# A nanobody against a Pseudomonadota carrier domain-containing protein

Target, the carrier domain-containing protein: MEPSVHAVQTLDSETLNRWILVYLATIIGEPTDSLDASDLLSEYDLDSIDAVTMAIELQNTFKLRVHPETFMRRTESVYDVVARLV

Starting binder, a 125-residue nanobody: DVQLVESGGGLVQPGGSLRLSCAASGRTSSIFTMGWFRQAPGKAREFVVAIKKNGDTADAVSLEGRFTISRDNAKNTVYLQINSLRPEDTAVYYCASVSIKRRTVPTSPDEYDYWGQGTLVTVSS

Co-folded model of the target and the binder:
Amino acid sequence: MEPSVHAVQTLDSETLNRWILVYLATIIGEPTDSLDASDLLSEYDLDSIDAVTMAIELQNTFKLRVHPETFMRRTESVYDVVARLV
Amino acid sequence: DVQLVESGGGLVQPGGSLRLSCAASGRTSSIFTMGWFRQAPGKAREFVVAIKKNGDTADAVSLEGRFTISRDNAKNTVYLQINSLRPEDTAVYYCASVSIKRRTVPTSPDEYDYWGQGTLVTVSS
Repeated sequence: MEPSVHAVQTLDSETLNRWILVYLATIIGEPTDSLDASDLLSEYDLDSIDAVTMAIELQNTFKLRVHPETFMRRTESVYDVVARLV
Repeated sequence: DVQLVESGGGLVQPGGSLRLSCAASGRTSSIFTMGWFRQAPGKAREFVVAIKKNGDTADAVSLEGRFTISRDNAKNTVYLQINSLRPEDTAVYYCASVSIKRRTVPTSPDEYDYWGQGTLVTVSS
């Protein structure tokens, strides 16, 4: 389940971590509970279209400025990405 | 690192059944797809069947559904049920796992990261 698409959500690490994991789970067709925010982004079979789309959706959902290459940094985990956003 | 250990191989008669097990240990949270390959003497290693963490499976069409995979995620173990055994099923059966999280089930050996040592299945003649 994606986080709410309503405009105002509290911006914190846990909320961002969960949103990103739900999105990744949808892409790979696995339950969100099977994913770990400490896994590197390189452990996901993400193509560049998925990565850019994900960055745009994150930006729109939380009204953040999210660089298009955010999810292309293969040596970073979801935790690492979120740490830069909060 | 991940270690995979197969068990359950042995000598069986044609028409019989056998259940193989593959237990994973080590960094098992990183294992998403697990599967079985086999290699008969003098032949290339061939895909048998695999299962994703969510339970989705893919099997080799040429094996006519005689090979069924199941998975116990709590035990980090997959099972291969082989029915209606034939002499051409004689092979070393290898367990393998994929760490890259993807939607599809890979069927090429090149896409599997970790391999067990294999368990021999001999169908009598």

The site was an acidic surface of helices and loops between target Thr26 and Asp45. Binder CDR1 lay against target Glu30, Ser34, Leu35 and Glu43, while CDR2 hydrogen-bonded to the backbone from Ile28 to Glu30. CDR3 reached from target Thr26 across to Asp39, Glu43 and Asp45. Numbering is sequential along each chain and follows no antibody scheme.

All structures and outcomes here came from computational prediction, and none was measured. Each mutant was built on the current lead, initially the starting binder, and compared with it.

## CDR1 and the target's exposed backbone

The first mutant was R27G/F32P/K53Y. Binder Arg27 had formed a salt bridge with target Glu43, Phe32 had rested on target Glu30, Ser34 and Leu35, and Lys53 had touched target Ser34 while its backbone bonded to Glu30. This variant was predicted to be a weaker binder. Gly27 made no lasting contact and Pro32 only grazed Glu30, although Tyr53 kept the old contacts and added target Pro31. The CDR1 losses may have been responsible.

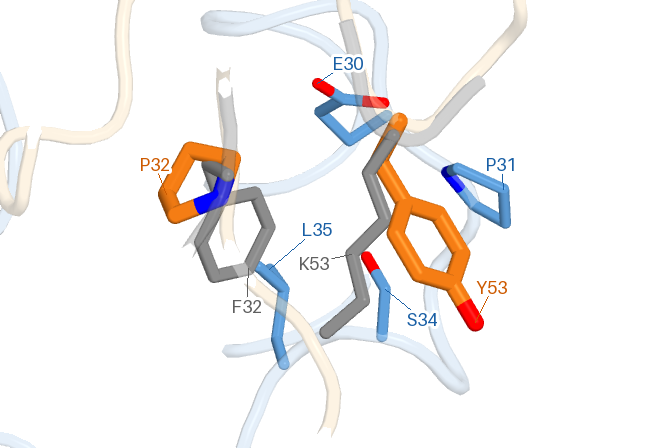
K53Y and F32P beside target Glu30, Pro31, Ser34 and Leu35, with old side chains gray, new ones orange and target residues blue. Only one of the repeated predictions is pictured each time, with dashes for its possible hydrogen bonds; a bond that most other predictions lack is treated as absent in the text.

F32W/N54F/R103I changed binder Phe32 along with Asn54, which had hydrogen-bonded to target Gly29 and Glu30, and Arg103, which had bonded to the backbone of target Thr26 and Ile27. In short, the prediction was far worse. The binder could not be placed reliably. Phenylalanine and isoleucine side chains cannot donate hydrogen bonds, which may have contributed.

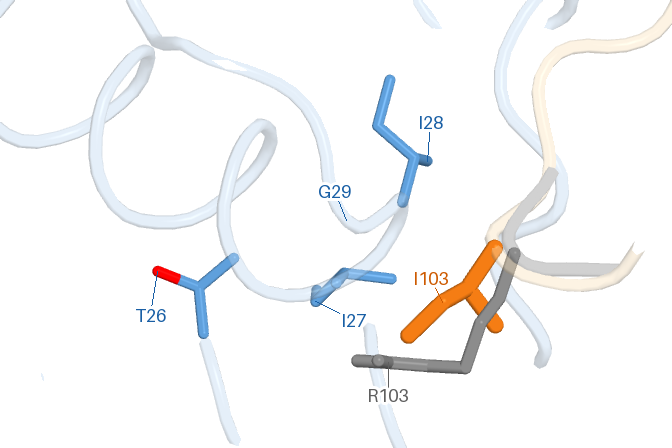
R103I beside target Thr26, Ile27, Ile28 and Gly29.

F32W/N54R/R103Q altered the same contacts, with polar residues at binder positions 54 and 103. It probably left the binder holding the target far less tightly. Again no dependable complex emerged. Polarity may be insufficient without the original geometry, though the bulky tryptophan shared by both mutants could also have been the cause.

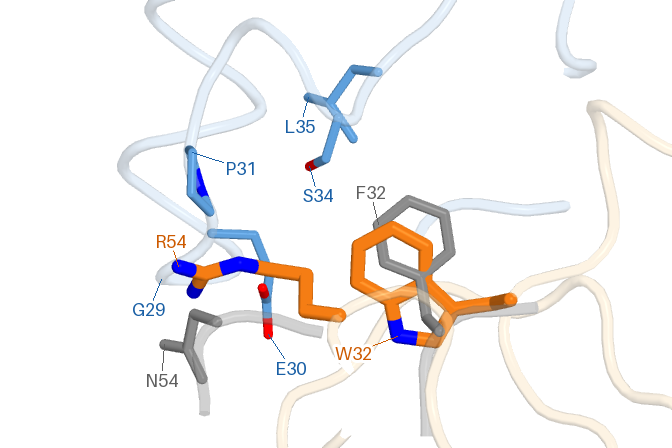
F32W and N54R beside target Gly29, Glu30, Pro31, Ser34 and Leu35.

F32L alone replaced the binder ring that lay on target Glu30, Ser34 and Leu35. Swapping it in gave about equally good predicted binding, and it was not kept. Leu32 contacted only Glu30, suggesting that a smaller hydrophobic side chain could suffice.

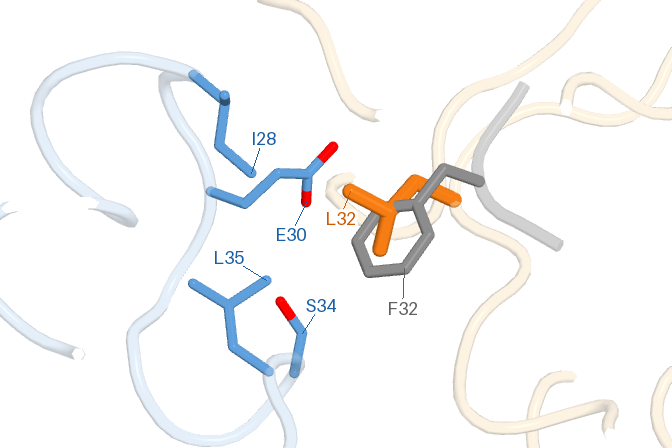
F32L beside target Ile28, Glu30, Ser34 and Leu35.

R27A shortened the binder arginine that paired with target Glu43. The variant was modelled as a far weaker binder, with no trustworthy placement. Position 27 evidently mattered in this background, but without contacts to inspect, lost charge could not be told apart from an effect on loop shape.

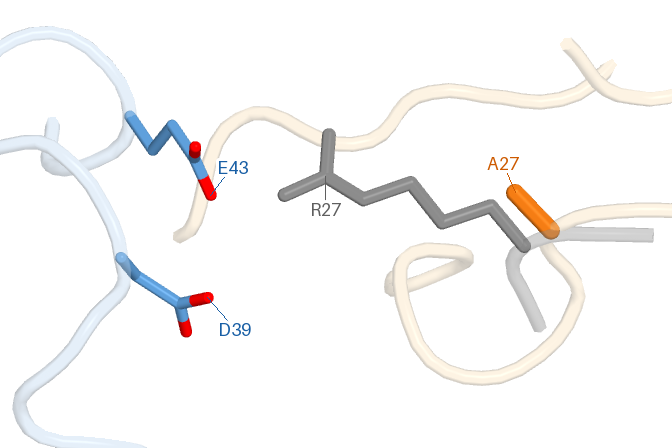
R27A beside target Asp39 and Glu43.

## The target loops around Glu30 and Asp45

In T33A/R102S/T104N, binder Arg102 had leaned on target Asp45, while neither threonine had a stable contact. In a word, the prediction was worse. Ser102 still touched Asp45, but binder Arg27 lost its salt bridge and Phe32 left target Ser34 and Leu35. Changing the neighboring Thr33 may have disturbed CDR1, although that substitution was not tested alone.

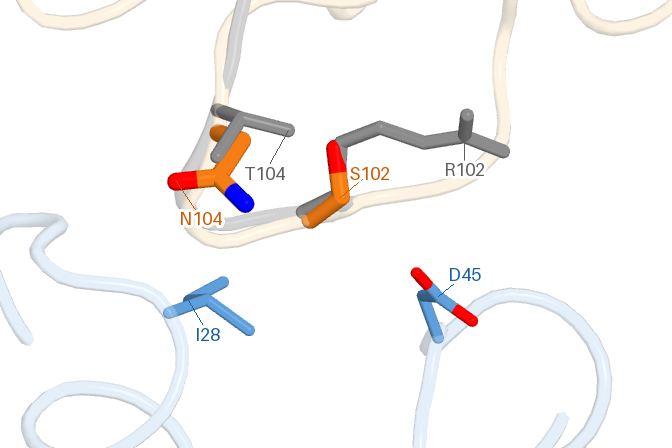
R102S and T104N beside target Ile28 and Asp45.

K53I replaced the binder lysine that touched target Ser34 and bonded through its backbone to Glu30. It probably left the binder gripping more tightly, and this mutant became the current lead. Ile53 retained the backbone bond and nestled against target Glu30 and Pro31, while binder Lys52 gained a bond to the target Gly29 backbone. A compact hydrophobic side chain plausibly suited the proline ring and the glutamate's carbon stem. The gain came despite the loss of binder Arg27's salt bridge.

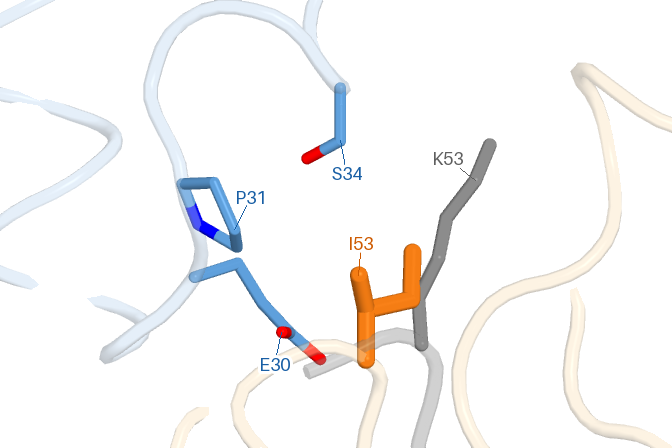
K53I beside target Glu30, Pro31 and Ser34.

K52Y changed the adjacent binder lysine, which had bonded to the backbone of target Ile28 and Gly29 and lain along Glu30. Swapping it in gave far weaker predicted binding and no reliable arrangement of the chains. A rigid ring probably could not stand in for a flexible amine reaching toward backbone carbonyls.

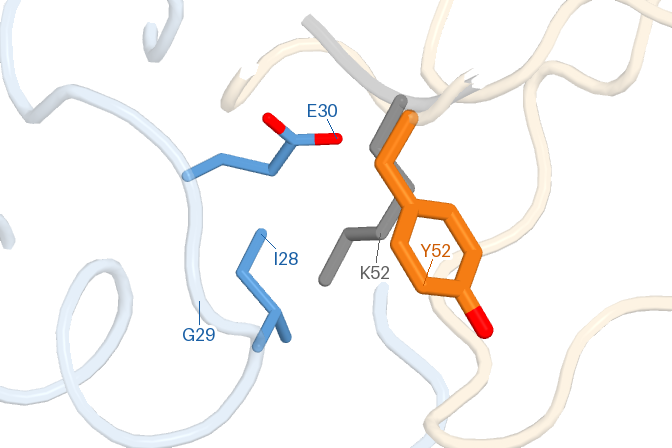
K52Y, overlaid on the earlier design's pose, beside target Ile28, Gly29 and Glu30.

R102S/V105I/D113A changed binder Arg102, by now salt-bridged to target Asp45, and two CDR3 residues without lasting contacts. This variant was predicted to be a stronger binder and became the current lead. Ser102 hydrogen-bonded to Asp45, binder Ile100 gained contact with target Tyr44, and binder Arg27 regained target Glu43. Since R102S had also appeared in a weaker mutant, the accompanying substitutions or the background probably mattered.

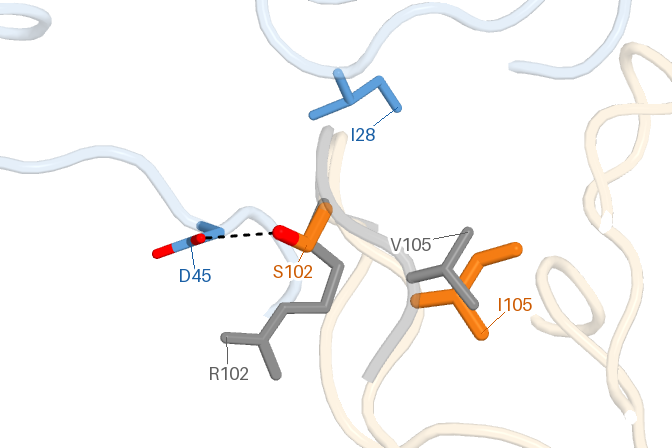
R102S and V105I beside target Ile28 and Asp45.

S30I/K52R/R103K replaced binder Ser30, which had brushed target Glu43, and Lys52 and Arg103, which together had held the target backbone from Thr26 to Ile28. Put briefly, predicted binding was worse. Ile30 made only glancing contact, and Arg52 kept the Ile28 bond while adding a salt bridge to target Glu30. Lys103 gave up Thr26 and Ile27 for target Asp47 and Asp50, and binder Ser102 lost target Asp45. The new salt bridges apparently did not make up for the lost contacts.

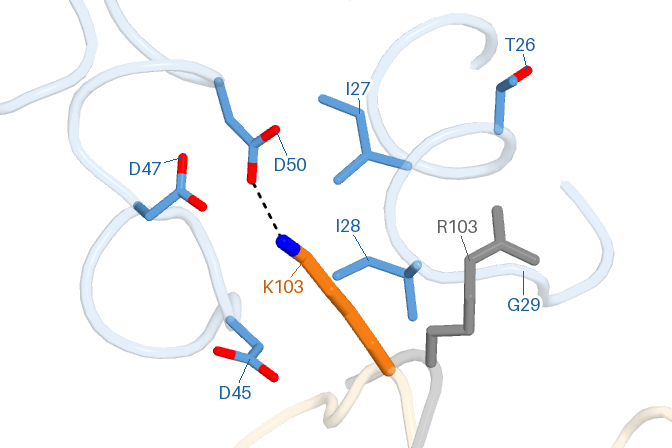
R103K beside target Thr26 to Gly29, Asp45, Asp47 and Asp50.

K52A trimmed the binder side chain that bonded to target Ile28 and lay along Glu30. It probably left the binder attached far less tightly. Ala52 scarcely reached Glu30, and binder Ile53 and Lys101 lost their packing against target Glu30 and Ile28, respectively. Lys52 thus seemed both to grip the backbone and to help seat other residues.

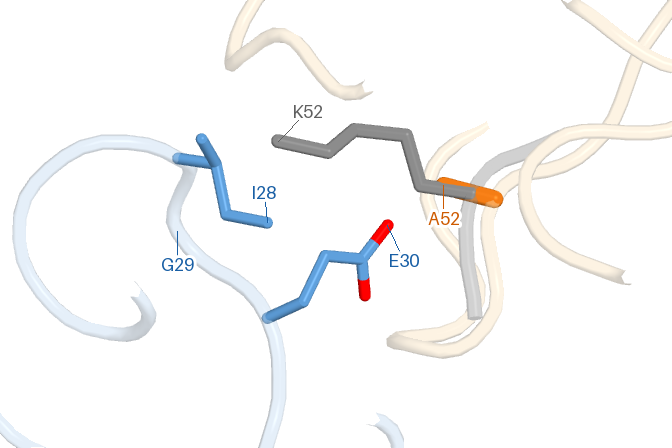
K52A beside target Ile28, Gly29 and Glu30.

## The CDR2 and CDR3 faces and their surroundings

D56N neutralized a binder aspartate that had no persistent target contact. Swapping it in left predicted binding about the same, and the current lead stayed. Asn56 also stood clear of the target, so its charge probably mattered little.

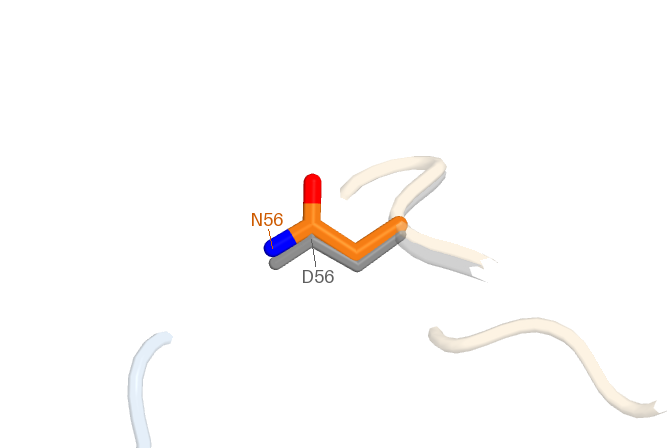
D56N, with no target residue near enough to draw.

R27P/K101A/R103V removed three positive charges from the binder. Arg27 and Lys101 had both paired with target Asp39 and Glu43, and Arg103 had bonded to target Thr26 and Ile27. Lys101 had also lain against target Ile28 and Tyr44, with backbone bonds to Glu43 and Asp45. The variant was computed to be a far weaker binder and had no credible placement. Losing so much charge opposite an acidic surface was a plausible cause, though no single substitution could be blamed.

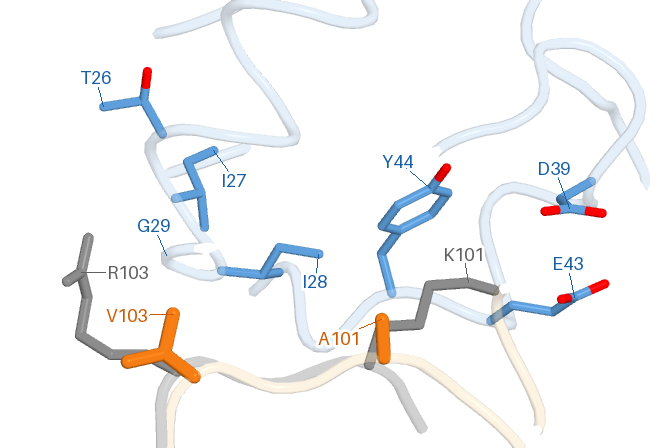
K101A and R103V, overlaid on the earlier design's pose, beside target Thr26 to Gly29, Asp39, Glu43 and Tyr44.

D110E lengthened a binder CDR3 residue that had no regular partner on the target. In a word, the prediction was neutral, and the substitution was dropped. Glu110 kept the charge and likewise made no stable contact, which probably explained the result.

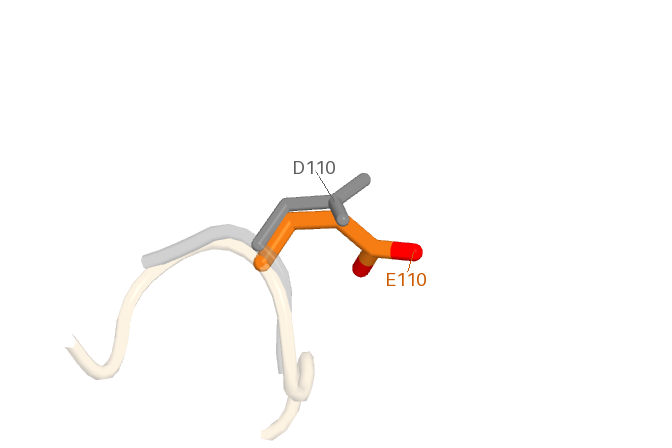
D110E, with no target residue near enough to draw.

S99R put a positive charge where binder Ser99 had skimmed target Glu43. It probably left the binder holding about as tightly, and it was not retained. Arg99 also only skimmed Glu43, suggesting that proximity to an acid was not enough to produce a salt bridge.

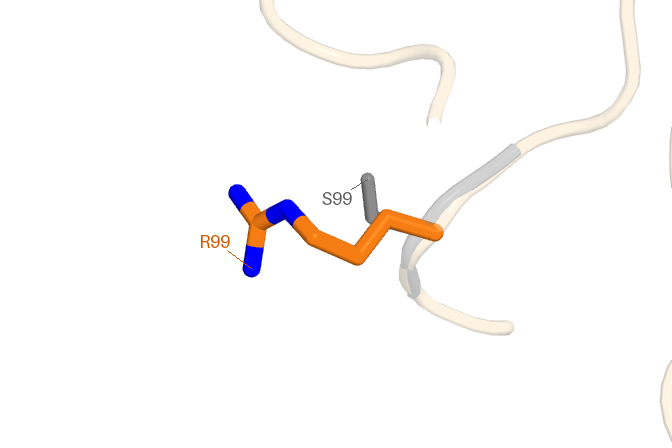
S99R, with no target residue near enough to draw.

K52R/I53R/S102D changed binder Lys52, bonded to target Ile28; Ile53, resting on target Glu30, Pro31 and Ser34; and Ser102, bonded to target Asp45. Swapping these in gave far weaker predicted binding, with no dependable complex. Asp102 may have repelled Asp45, and Arg53 may have fitted the nonpolar patch poorly.

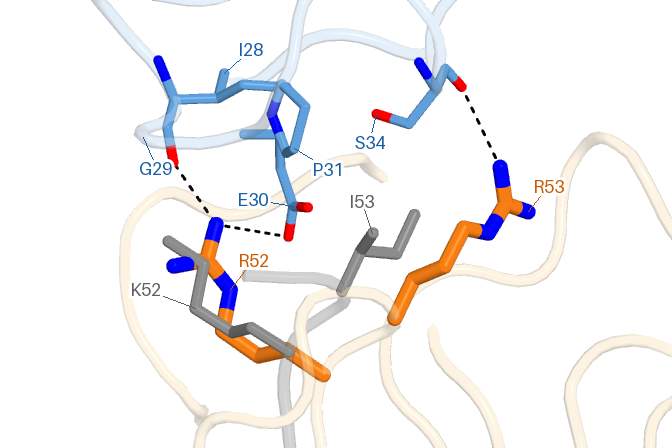
K52R and I53R beside target Ile28 to Pro31 and Ser34.

I53F/S102T/R103K revisited the contacts of binder Ile53 and Ser102, together with Arg103's bonds to target Thr26 and Ile27. This variant was predicted to be a far weaker binder. The nanobody shifted, Phe53 packed only against target Pro31, and Thr102 touched target Asp45 without a hydrogen bond. Lys103 again turned to target Asp47 and Asp50, suggesting that lysine could not reproduce arginine's hold on the backbone.

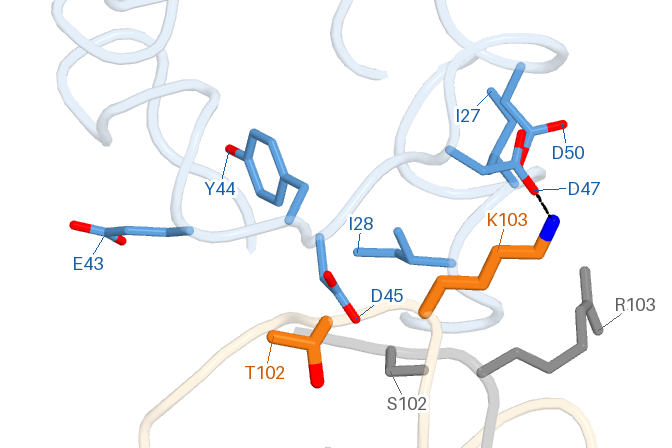
R103K and S102T beside target Ile27, Ile28, Glu43 to Asp45, Asp47 and Asp50.

## CDR1 and the target surface from Ser34 to Asp45

R27F/I31V/D56N replaced binder Arg27, then paired with target Asp39 and Glu43, and two residues lacking stable contacts. In a word, the prediction was better, and this mutant became the current lead. None of the new residues engaged the target steadily, but binder Ser30 now met target Ser34 and hydrogen-bonded to its backbone. D56N alone had been neutral, so the CDR1 substitutions may have reshaped their loop. The contacts did not explain why phenylalanine was tolerated here when alanine earlier was not.

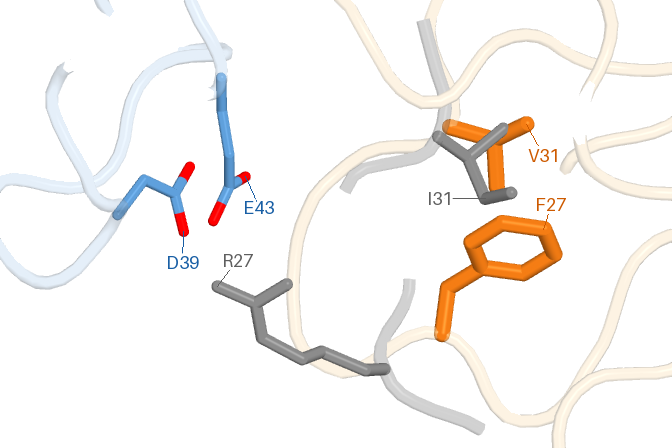
R27F and I31V beside target Asp39 and Glu43.

In S29Y/F32Y/I100N, binder Ser29 had grazed target Asp36 and Asp39, Phe32 had covered target Glu30, Ser34 and Leu35, and Ile100 had lain against target Glu43 and Asp45. The substitutions probably left the binder holding far less tightly. No reliable placement was found. Added polarity at the packing positions, or bulk at position 29, may have been the cause.

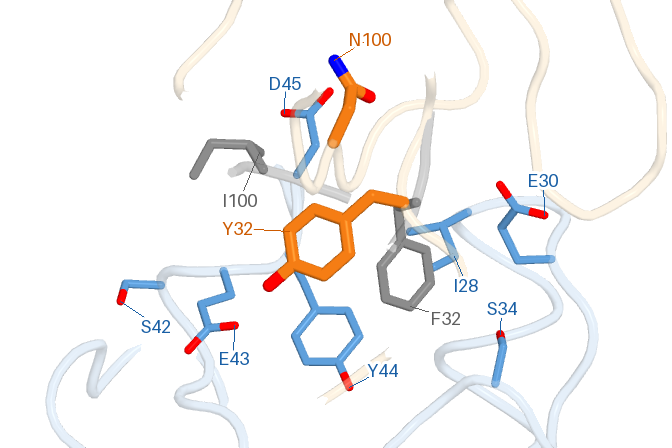
F32Y and I100N, overlaid on the earlier design's pose, beside target Ile28, Glu30, Ser34 and Ser42 to Asp45.

## The whole interface

The best design carried R27F/I31V/K53I/D56N/R102S/V105I/D113A. It was predicted to bind far better than the starting nanobody, and its interface was modelled with confidence.

Final sequence: DVQLVESGGGLVQPGGSLRLSCAASGFTSSVFTMGWFRQAPGKAREFVVAIKINGNTADAVSLEGRFTISRDNAKNTVYLQINSLRPEDTAVYYCASVSIKSRTIPTSPDEYAYWGQGTLVTVSS

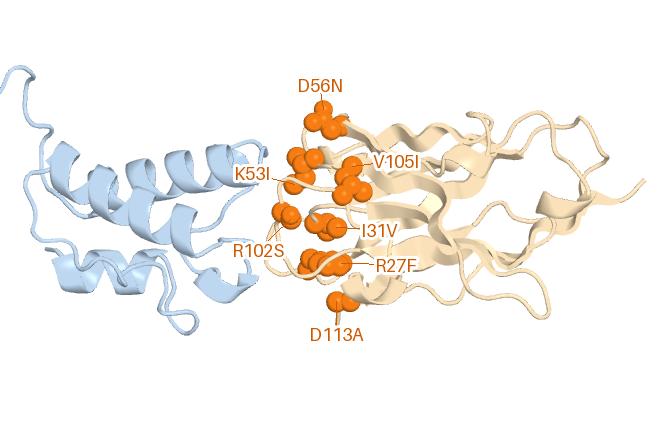
The final complex, with the target pale blue, the binder pale orange and side chains that differ from the start as orange spheres.

The predictions favored a binder that hydrogen-bonded to the target's exposed backbone from Thr26 to Glu30 through Lys52, Asn54 and Arg103, with the clearest evidence for Lys52. Binder Lys101 supplied a positive charge for target Asp39 and Glu43, and a small hydroxyl at position 102 suited target Asp45. Around these, the predictions favored hydrophobic packing: isoleucine at binder position 53 against target Pro31, phenylalanine or leucine at 32, and the retained Ile100.

They disfavored alanine or tyrosine at binder position 52 and alanine at 27, although the salt bridges at 27 were ultimately dispensable. Combinations that replaced Arg103, enlarged Phe32 or set an acid opposite target Asp45 also fared poorly, as did those that traded backbone hydrogen bonds for new salt bridges.